Single replacements in a nanobody against Mvol_0252

The target is the UPF0235 protein Mvol_0252 from Methanococcus voltae.

Target sequence: MSKSAELTKLLDEVVKEASNGVYVNIDVSTNAKKNEIGKINEWRKRLEIRIKQQPVEGKANKAILKFIKSELNLKTDVEIATGSTNSQKTLFFKDLDKNTILKKLNLLNSID

Starting nanobody, numbered sequentially along the chain: QVQLAETGGGLVQPGGARTLSCAASESISNFLEFGWYRQAPGKPRELVAEIFIFGSTTYGDSLKGRFTISRDNAANTVNLQMNNLAPEDTALYYCNAFRRLRGRPQSYWGQGTQVTVSS

Predicted structure:
Amino acid sequence: MSKSAELTKLLDEVVKEASNGVYVNIDVSTNAKKNEIGKINEWRKRLEIRIKQQPVEGKANKAILKFIKSELNLKTDVEIATGSTNSQKTLFFKDLDKNTILKKLNLLNSID
Amino acid sequence: QVQLAETGGGLVQPGGARTLSCAASESISNFLEFGWYRQAPGKPRELVAEIFIFGSTTYGDSLKGRFTISRDNAANTVNLQMNNLAPEDTALYYCNAFRRLRGRPQSYWGQGTQVTVSS
Repeated sequence: MSKSAELTKLLDEVVKEASNGVYVNIDVSTNAKKNEIGKINEWRKRLEIRIKQQPVEGKANKAILKFIKSELNLKTDVEIATGSTNSQKTLFFKDLDKNTILKKLNLLNSID
Repeated sequence: QVQLAETGGGLVQPGGARTLSCAASESISNFLEFGWYRQAPGKPRELVAEIFIFGSTTYGDSLKGRFTISRDNAANTVNLQMNNLAPEDTALYYCNAFRRLRGRPQSYWGQGTQVTVSS
């Protein structure tokens, strides 16, 4: 399998399109030095997210959603679909498609 | 402070065409994204089109290929060409610009321009 085909297969396991939005599998680290959208972990097949918040009573979840919405310039809702009490979560991005999410994630590496 | 100014709105007959322009107080090349959004009375704001710094675009589902977003570097504007307009396209149209400055996301909105398609 070519390197390009392997990357495509990995992205399809991390980002899944649905009829009214997009699911993204993430892996969350709390108590980080800064909030950050990291790289895709090829072994876990999840997008790494670092958050400064402690994992107390769902506060980390609210911080994740606020951070993601701001970082990706999103104008539609983001919610936690699964894993609300687990570091391995799935986010749902309402009213967006897969290509838009991938383009926004790619921009994180382009300009600063 | 970045400022955005939308122009090109007004009254148009069904089936008509119109171009909206978003002028920025800085070079449009300084931004990662521009987007056009619209909001009809009593409805949530919805995506019309986005254009990304490297030229790729995305469109809202309800547009059916009637709208085109583009950059005009000479005029320093981001334009929305709207064709075959219908009463359901009546809305206040907003420009949004996005960049990261020293790692911080910054999002800016214009005041909007009204497009009214007669019924």

Every structure and outcome here is a computed prediction about the interface, with no laboratory measurement behind it.

Mutant 1. The starting design is the parent, and the replacement is E33->I in CDR1. The binder's E33 hydrogen-bonds to target N73, forms a salt bridge with K104 and rests against L107. Checked in silico, E33->I looks like a major downgrade. No reliable binding mode emerges. Isoleucine could supply nonpolar contact but neither polar interaction, so the carboxylate is probably what matters here.

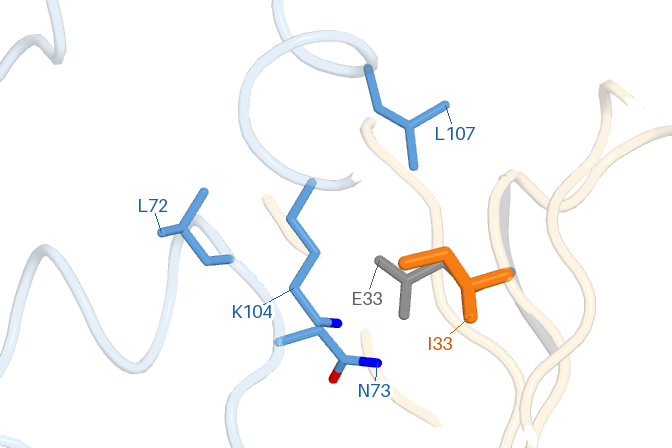
E33->I beside target L72, N73, K104 and L107, with the old side chain gray, the new one orange and target residues blue. Throughout, dashed lines are the polar contacts of just the one model drawn; some don't hold up in repeat predictions, and the text doesn't count them.

Mutant 2. E50->W alters a CDR2 glutamate that also pairs with target K104. For this binder, the replacement is predicted to hinder binding severely. The complex cannot be modelled with confidence. The charge is gone, but the likelier difficulty is fitting a large, rigid indole into the space a glutamate occupies.

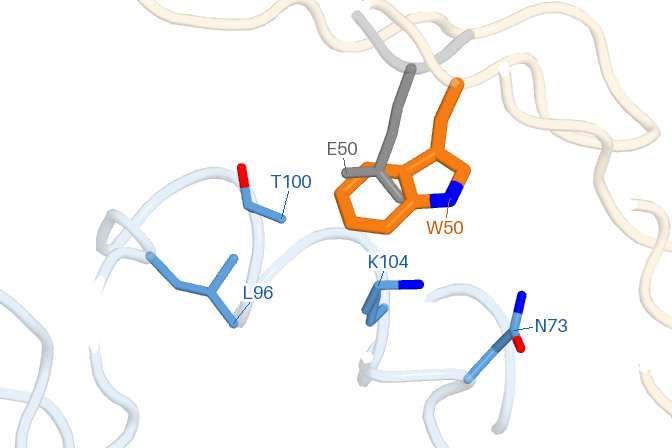
E50->W with target N73, L96, T100 and K104.

Mutant 3. L101->I falls in CDR3, at a leucine with no persistent target contact. The thing to know about L101->I is that it leaves the predicted interaction essentially alone. Isoleucine also stays clear of the target, although binder F52 gains contact with K104. Exchanging isomers away from the contact surface plausibly matters little, and the parent is retained.

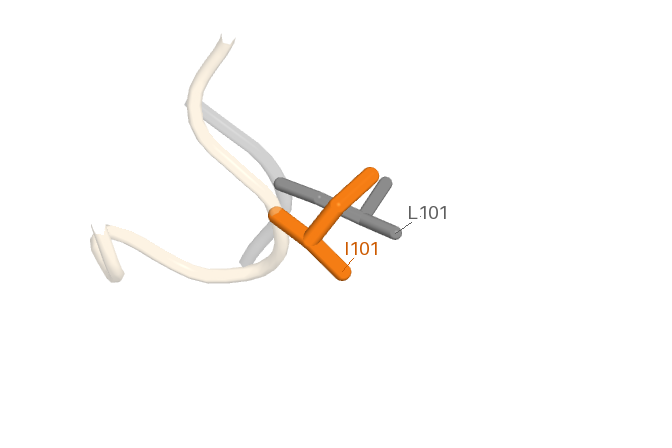
L101->I, with no target residue near enough to draw.

Mutant 4. S56->G removes a CDR2 side chain that lies against target K103. This replacement within the binding region favors binding in the prediction. Glycine only grazes K103, and the backbone hydrogen bond from binder T57 to K103 disappears. These losses do not explain the gain; glycine's greater backbone freedom may suit the loop. This mutant becomes the parent.

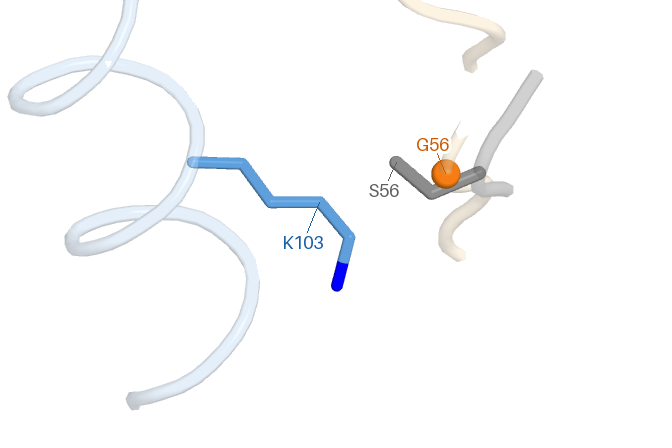
S56->G next to target K103.

Mutant 5. T58->I changes a CDR2 threonine seated against T100 and K103 on a target helix. If it is introduced, binding is expected to weaken. Isoleucine meets the same residues, so the contacts offer no clear cause. It is larger and lacks a hydroxyl, which may suit these polar neighbors less well. T58 stays.

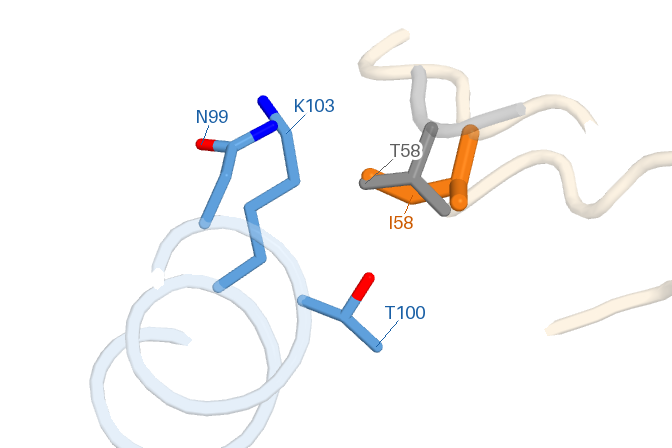
T58->I with target N99, T100 and K103.

Mutant 6. E50->L returns to the binder glutamate that forms a salt bridge with target K104. Checked in silico, this looks like an upgrade. Leucine only brushes T100 and K104, and binder R100 loses contact with L108. However, binder T58 now reaches N99 and hydrogen-bonds to T100, while binder S107 hydrogen-bonds to K75. The salt bridge is evidently dispensable, and a medium-sized nonpolar residue may let the surrounding surfaces settle together. The parent now carries S56->G and E50->L.

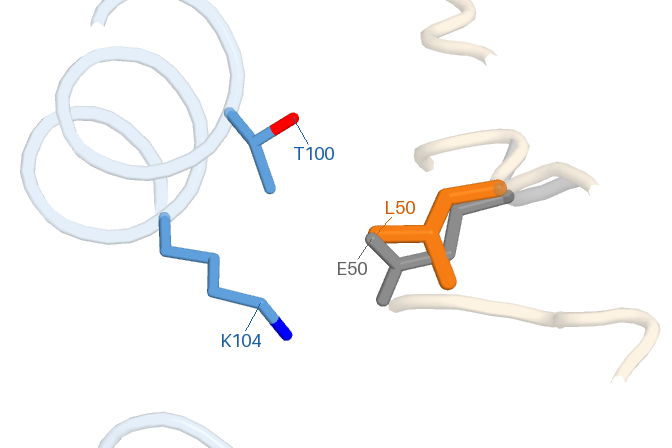
E50->L near target T100 and K104.

Mutant 7. F52->Y adds a hydroxyl to a CDR2 ring that lies against target K103, K104 and L107. For this binder, the replacement sharply hinders predicted binding. No dependable pose is found. Leucine and the hydrocarbon stems of lysines make a suitable bed for a phenyl ring, and there may be neither room nor a partner for the hydroxyl.

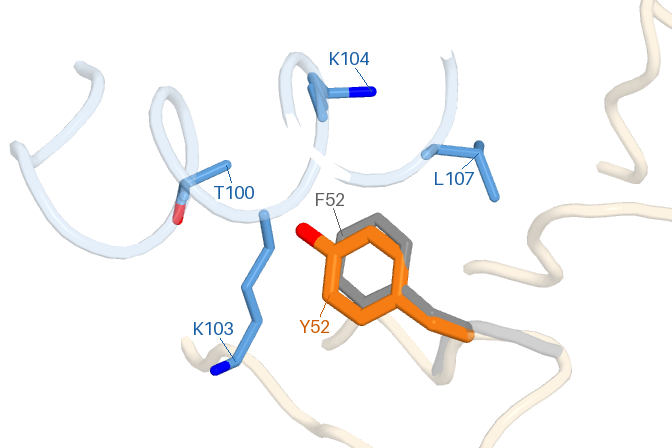
F52->Y with target T100, K103, K104 and L107.

Mutant 8. L32->V shortens a CDR1 side chain in contact with target L107. The thing to know about L32->V is that it greatly weakens the modelled interaction. Valine still meets L107, but binder T58 loses contact with N99 and K103. This more distant effect suggests that leucine helps set how the binder sits against the helix, so L32 is kept.

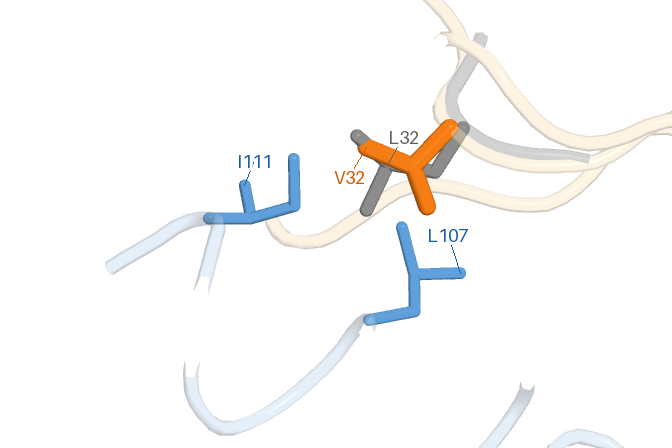
L32->V near target L107 and I111.

Mutant 9. P105->I replaces a CDR3 proline that rests on target S70. This replacement strongly disfavors binding in the prediction. The binder's placement becomes uncertain. Proline restricts the backbone, and its ring may both shape CDR3 and fit the target in a way that branched isoleucine cannot.

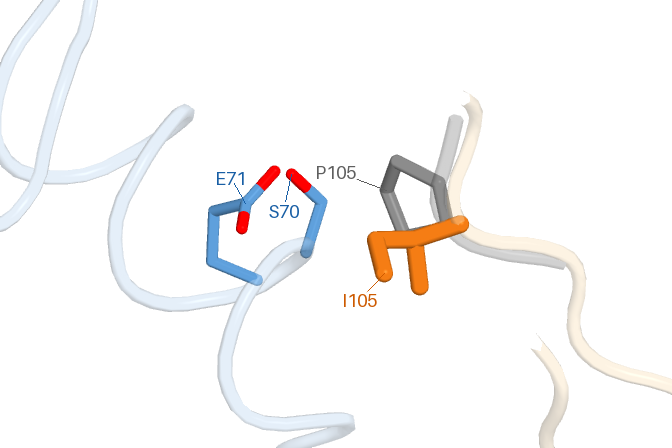
P105->I beside target S70 and E71.

Mutant 10. Y59->K places a positive charge in CDR2, where tyrosine makes only glancing contact with target D97. If it is introduced, binding is expected to stay about the same. Lysine forms no lasting contact, even with the aspartate. Binder R45 gains a hydrogen bond to the K75 backbone and binder L47 meets L96, while T58 loses its contacts with N99 and T100. These shifts may offset one another, and the parent is unchanged.

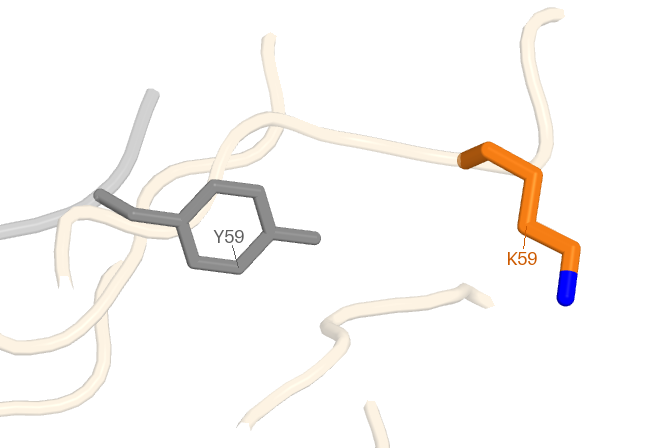
Y59->K, with no target residue within drawing range.

Mutant 11. F52->I puts an aliphatic side chain in place of the binder ring covering target K103, K104 and L107. Checked in silico, it looks like a severe downgrade. The prediction yields no trustworthy complex. Taken with F52->Y, this suggests that neither hydrophobicity nor aromaticity is enough: the site seems to need phenylalanine's flat, wholly nonpolar shape.

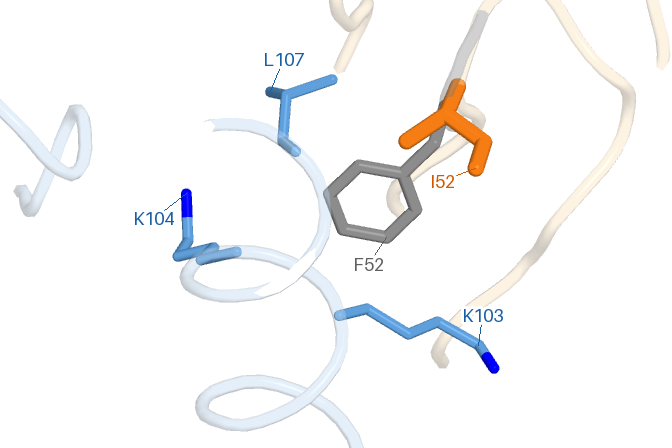
F52->I against target K103, K104 and L107.

Mutant 12. R100->L removes a CDR3 arginine that forms a salt bridge with target E71 and contacts I111. For this binder, the replacement is predicted to hinder binding greatly. No convincing docked arrangement remains. Leucine has neither the reach nor the charge to engage E71, so this ion pair probably helps anchor CDR3.

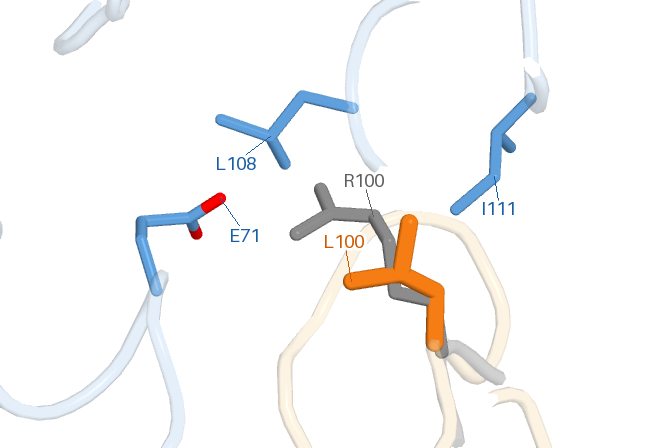
R100->L with target E71, L108 and I111.

Mutant 13. L50->D restores a negative charge where the binder's leucine lightly touches target T100 and K104. The thing to know about L50->D is that it weakens the predicted interaction. Aspartate holds no steady contact and, being shorter than the original glutamate, may fall short of K104. An unpaired charge would be costly to shield from water. L50 remains.

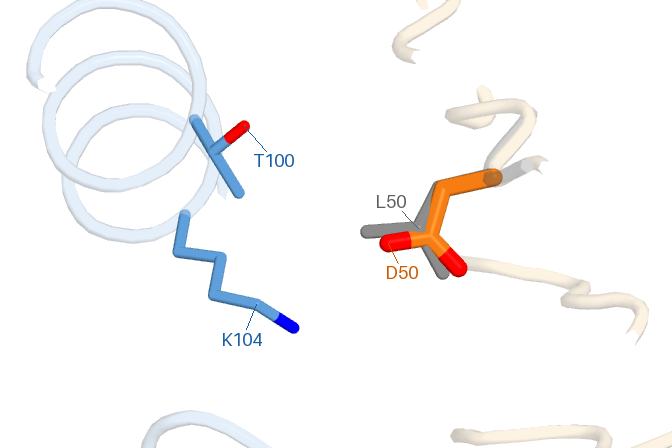
L50->D near target T100 and K104.

Mutant 14. I53->K changes a CDR2 isoleucine that only skims target L107. This replacement at the edge of the binding region favors binding in the prediction. Lysine makes no consistent target contact, so no new interaction accounts for the gain. A polar side chain may simply suit a position facing solvent. The parent takes on I53->K alongside S56->G and E50->L.

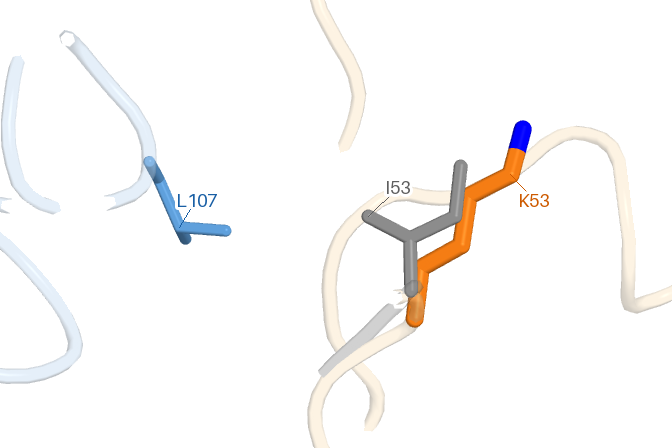
I53->K near target L107.

Mutant 15. N96->L replaces a CDR3 asparagine that hydrogen-bonds to target N73. If it is introduced, binding is expected to weaken greatly. Leucine leans on K75 instead. Binder E33 gains contact with L107, but T58 loses K103 and P105 loses E71. Although similar in size to asparagine, leucine cannot bond to N73 and appears to disturb the wider fit. N96 is retained.

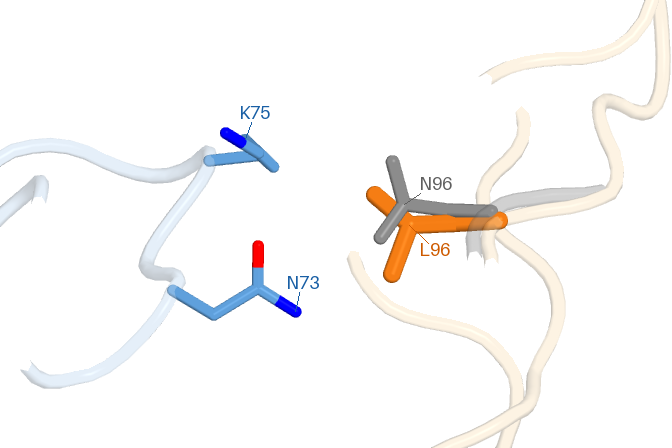
N96->L with target N73 and K75.

Mutant 16. Y59->F removes the hydroxyl from the binder tyrosine that just reaches target D97. Checked in silico, this looks like a wash. Phenylalanine keeps the same marginal contact. Since lysine is also tolerated, this position probably contributes little, and the parent keeps Y59.

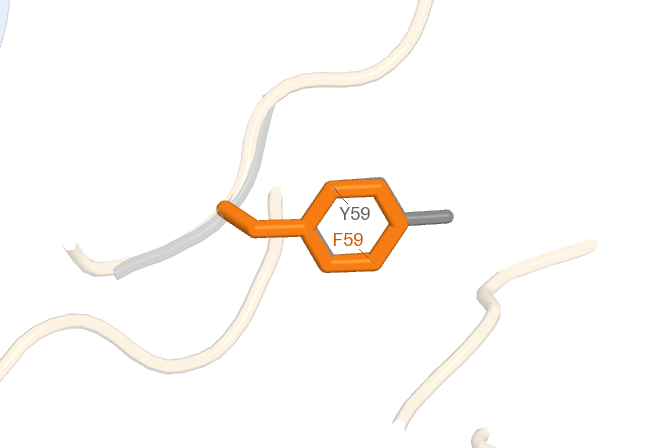
Y59->F, with no target residue close enough to show.

Mutant 17. N96->G strips away the binder side chain that hydrogen-bonds to target N73. For this binder, the replacement hinders predicted binding. Glycine makes no stable contact. Both replacements here lose the hydrogen bond, which points to the amide's importance; leucine may fare worse because it also puts nonpolar bulk in a polar site. N96 stays.

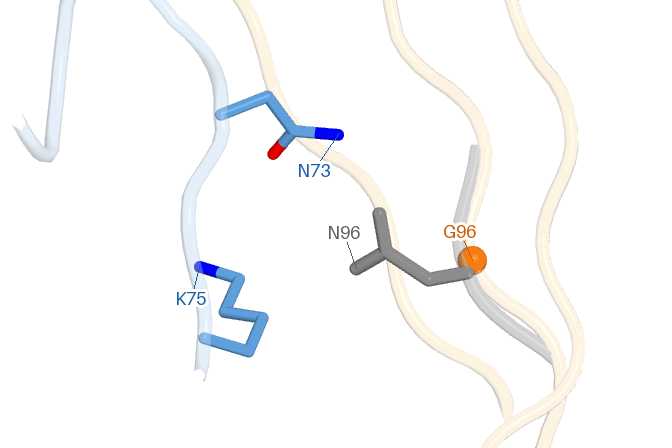
N96->G with target N73 and K75.

The best design is mutant 14, carrying E50->L, I53->K and S56->G. It is predicted to bind far better than the starting nanobody, and its interface is modelled with confidence.

Final sequence: QVQLAETGGGLVQPGGARTLSCAASESISNFLEFGWYRQAPGKPRELVALIFKFGGTTYGDSLKGRFTISRDNAANTVNLQMNNLAPEDTALYYCNAFRRLRGRPQSYWGQGTQVTVSS

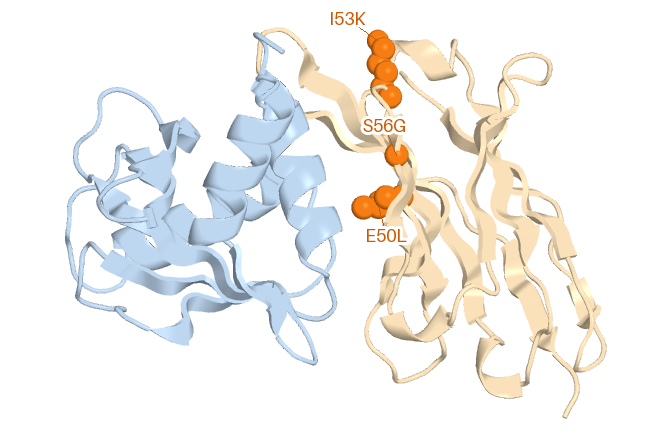
The whole final complex, with the target pale blue, the binder pale orange and the side chains that differ from the start as orange spheres.

Against this target, the predictions favor nonpolar contact along the helix bearing K103, K104 and L107, supplied by phenylalanine at binder position 52 and leucine at 32. Beside them, a small hydroxyl-bearing side chain at 58 suits target T100. They also favor well-matched polar partners: binder E33 for target N73 and K104, binder N96 for N73, and binder R100 for E71, with P105 resting on S70 and E71. Binder Y37, F98, S107 and W109 complete the contact around target N73 and K75, but are untested, as is binder D61, which lies near the like-charged target D97.

The predicted gains come from residues with little direct contact in the final design: a medium-sized nonpolar side chain at 50, lysine at 53 and glycine at 56. Positions 59 and 101 tolerate the replacements tried. The predictions argue against removing the polar groups at 33, 58, 96 or 100, placing a bulky ring or an acid at 50, and exchanging L32, F52 or P105, even for residues that look similar.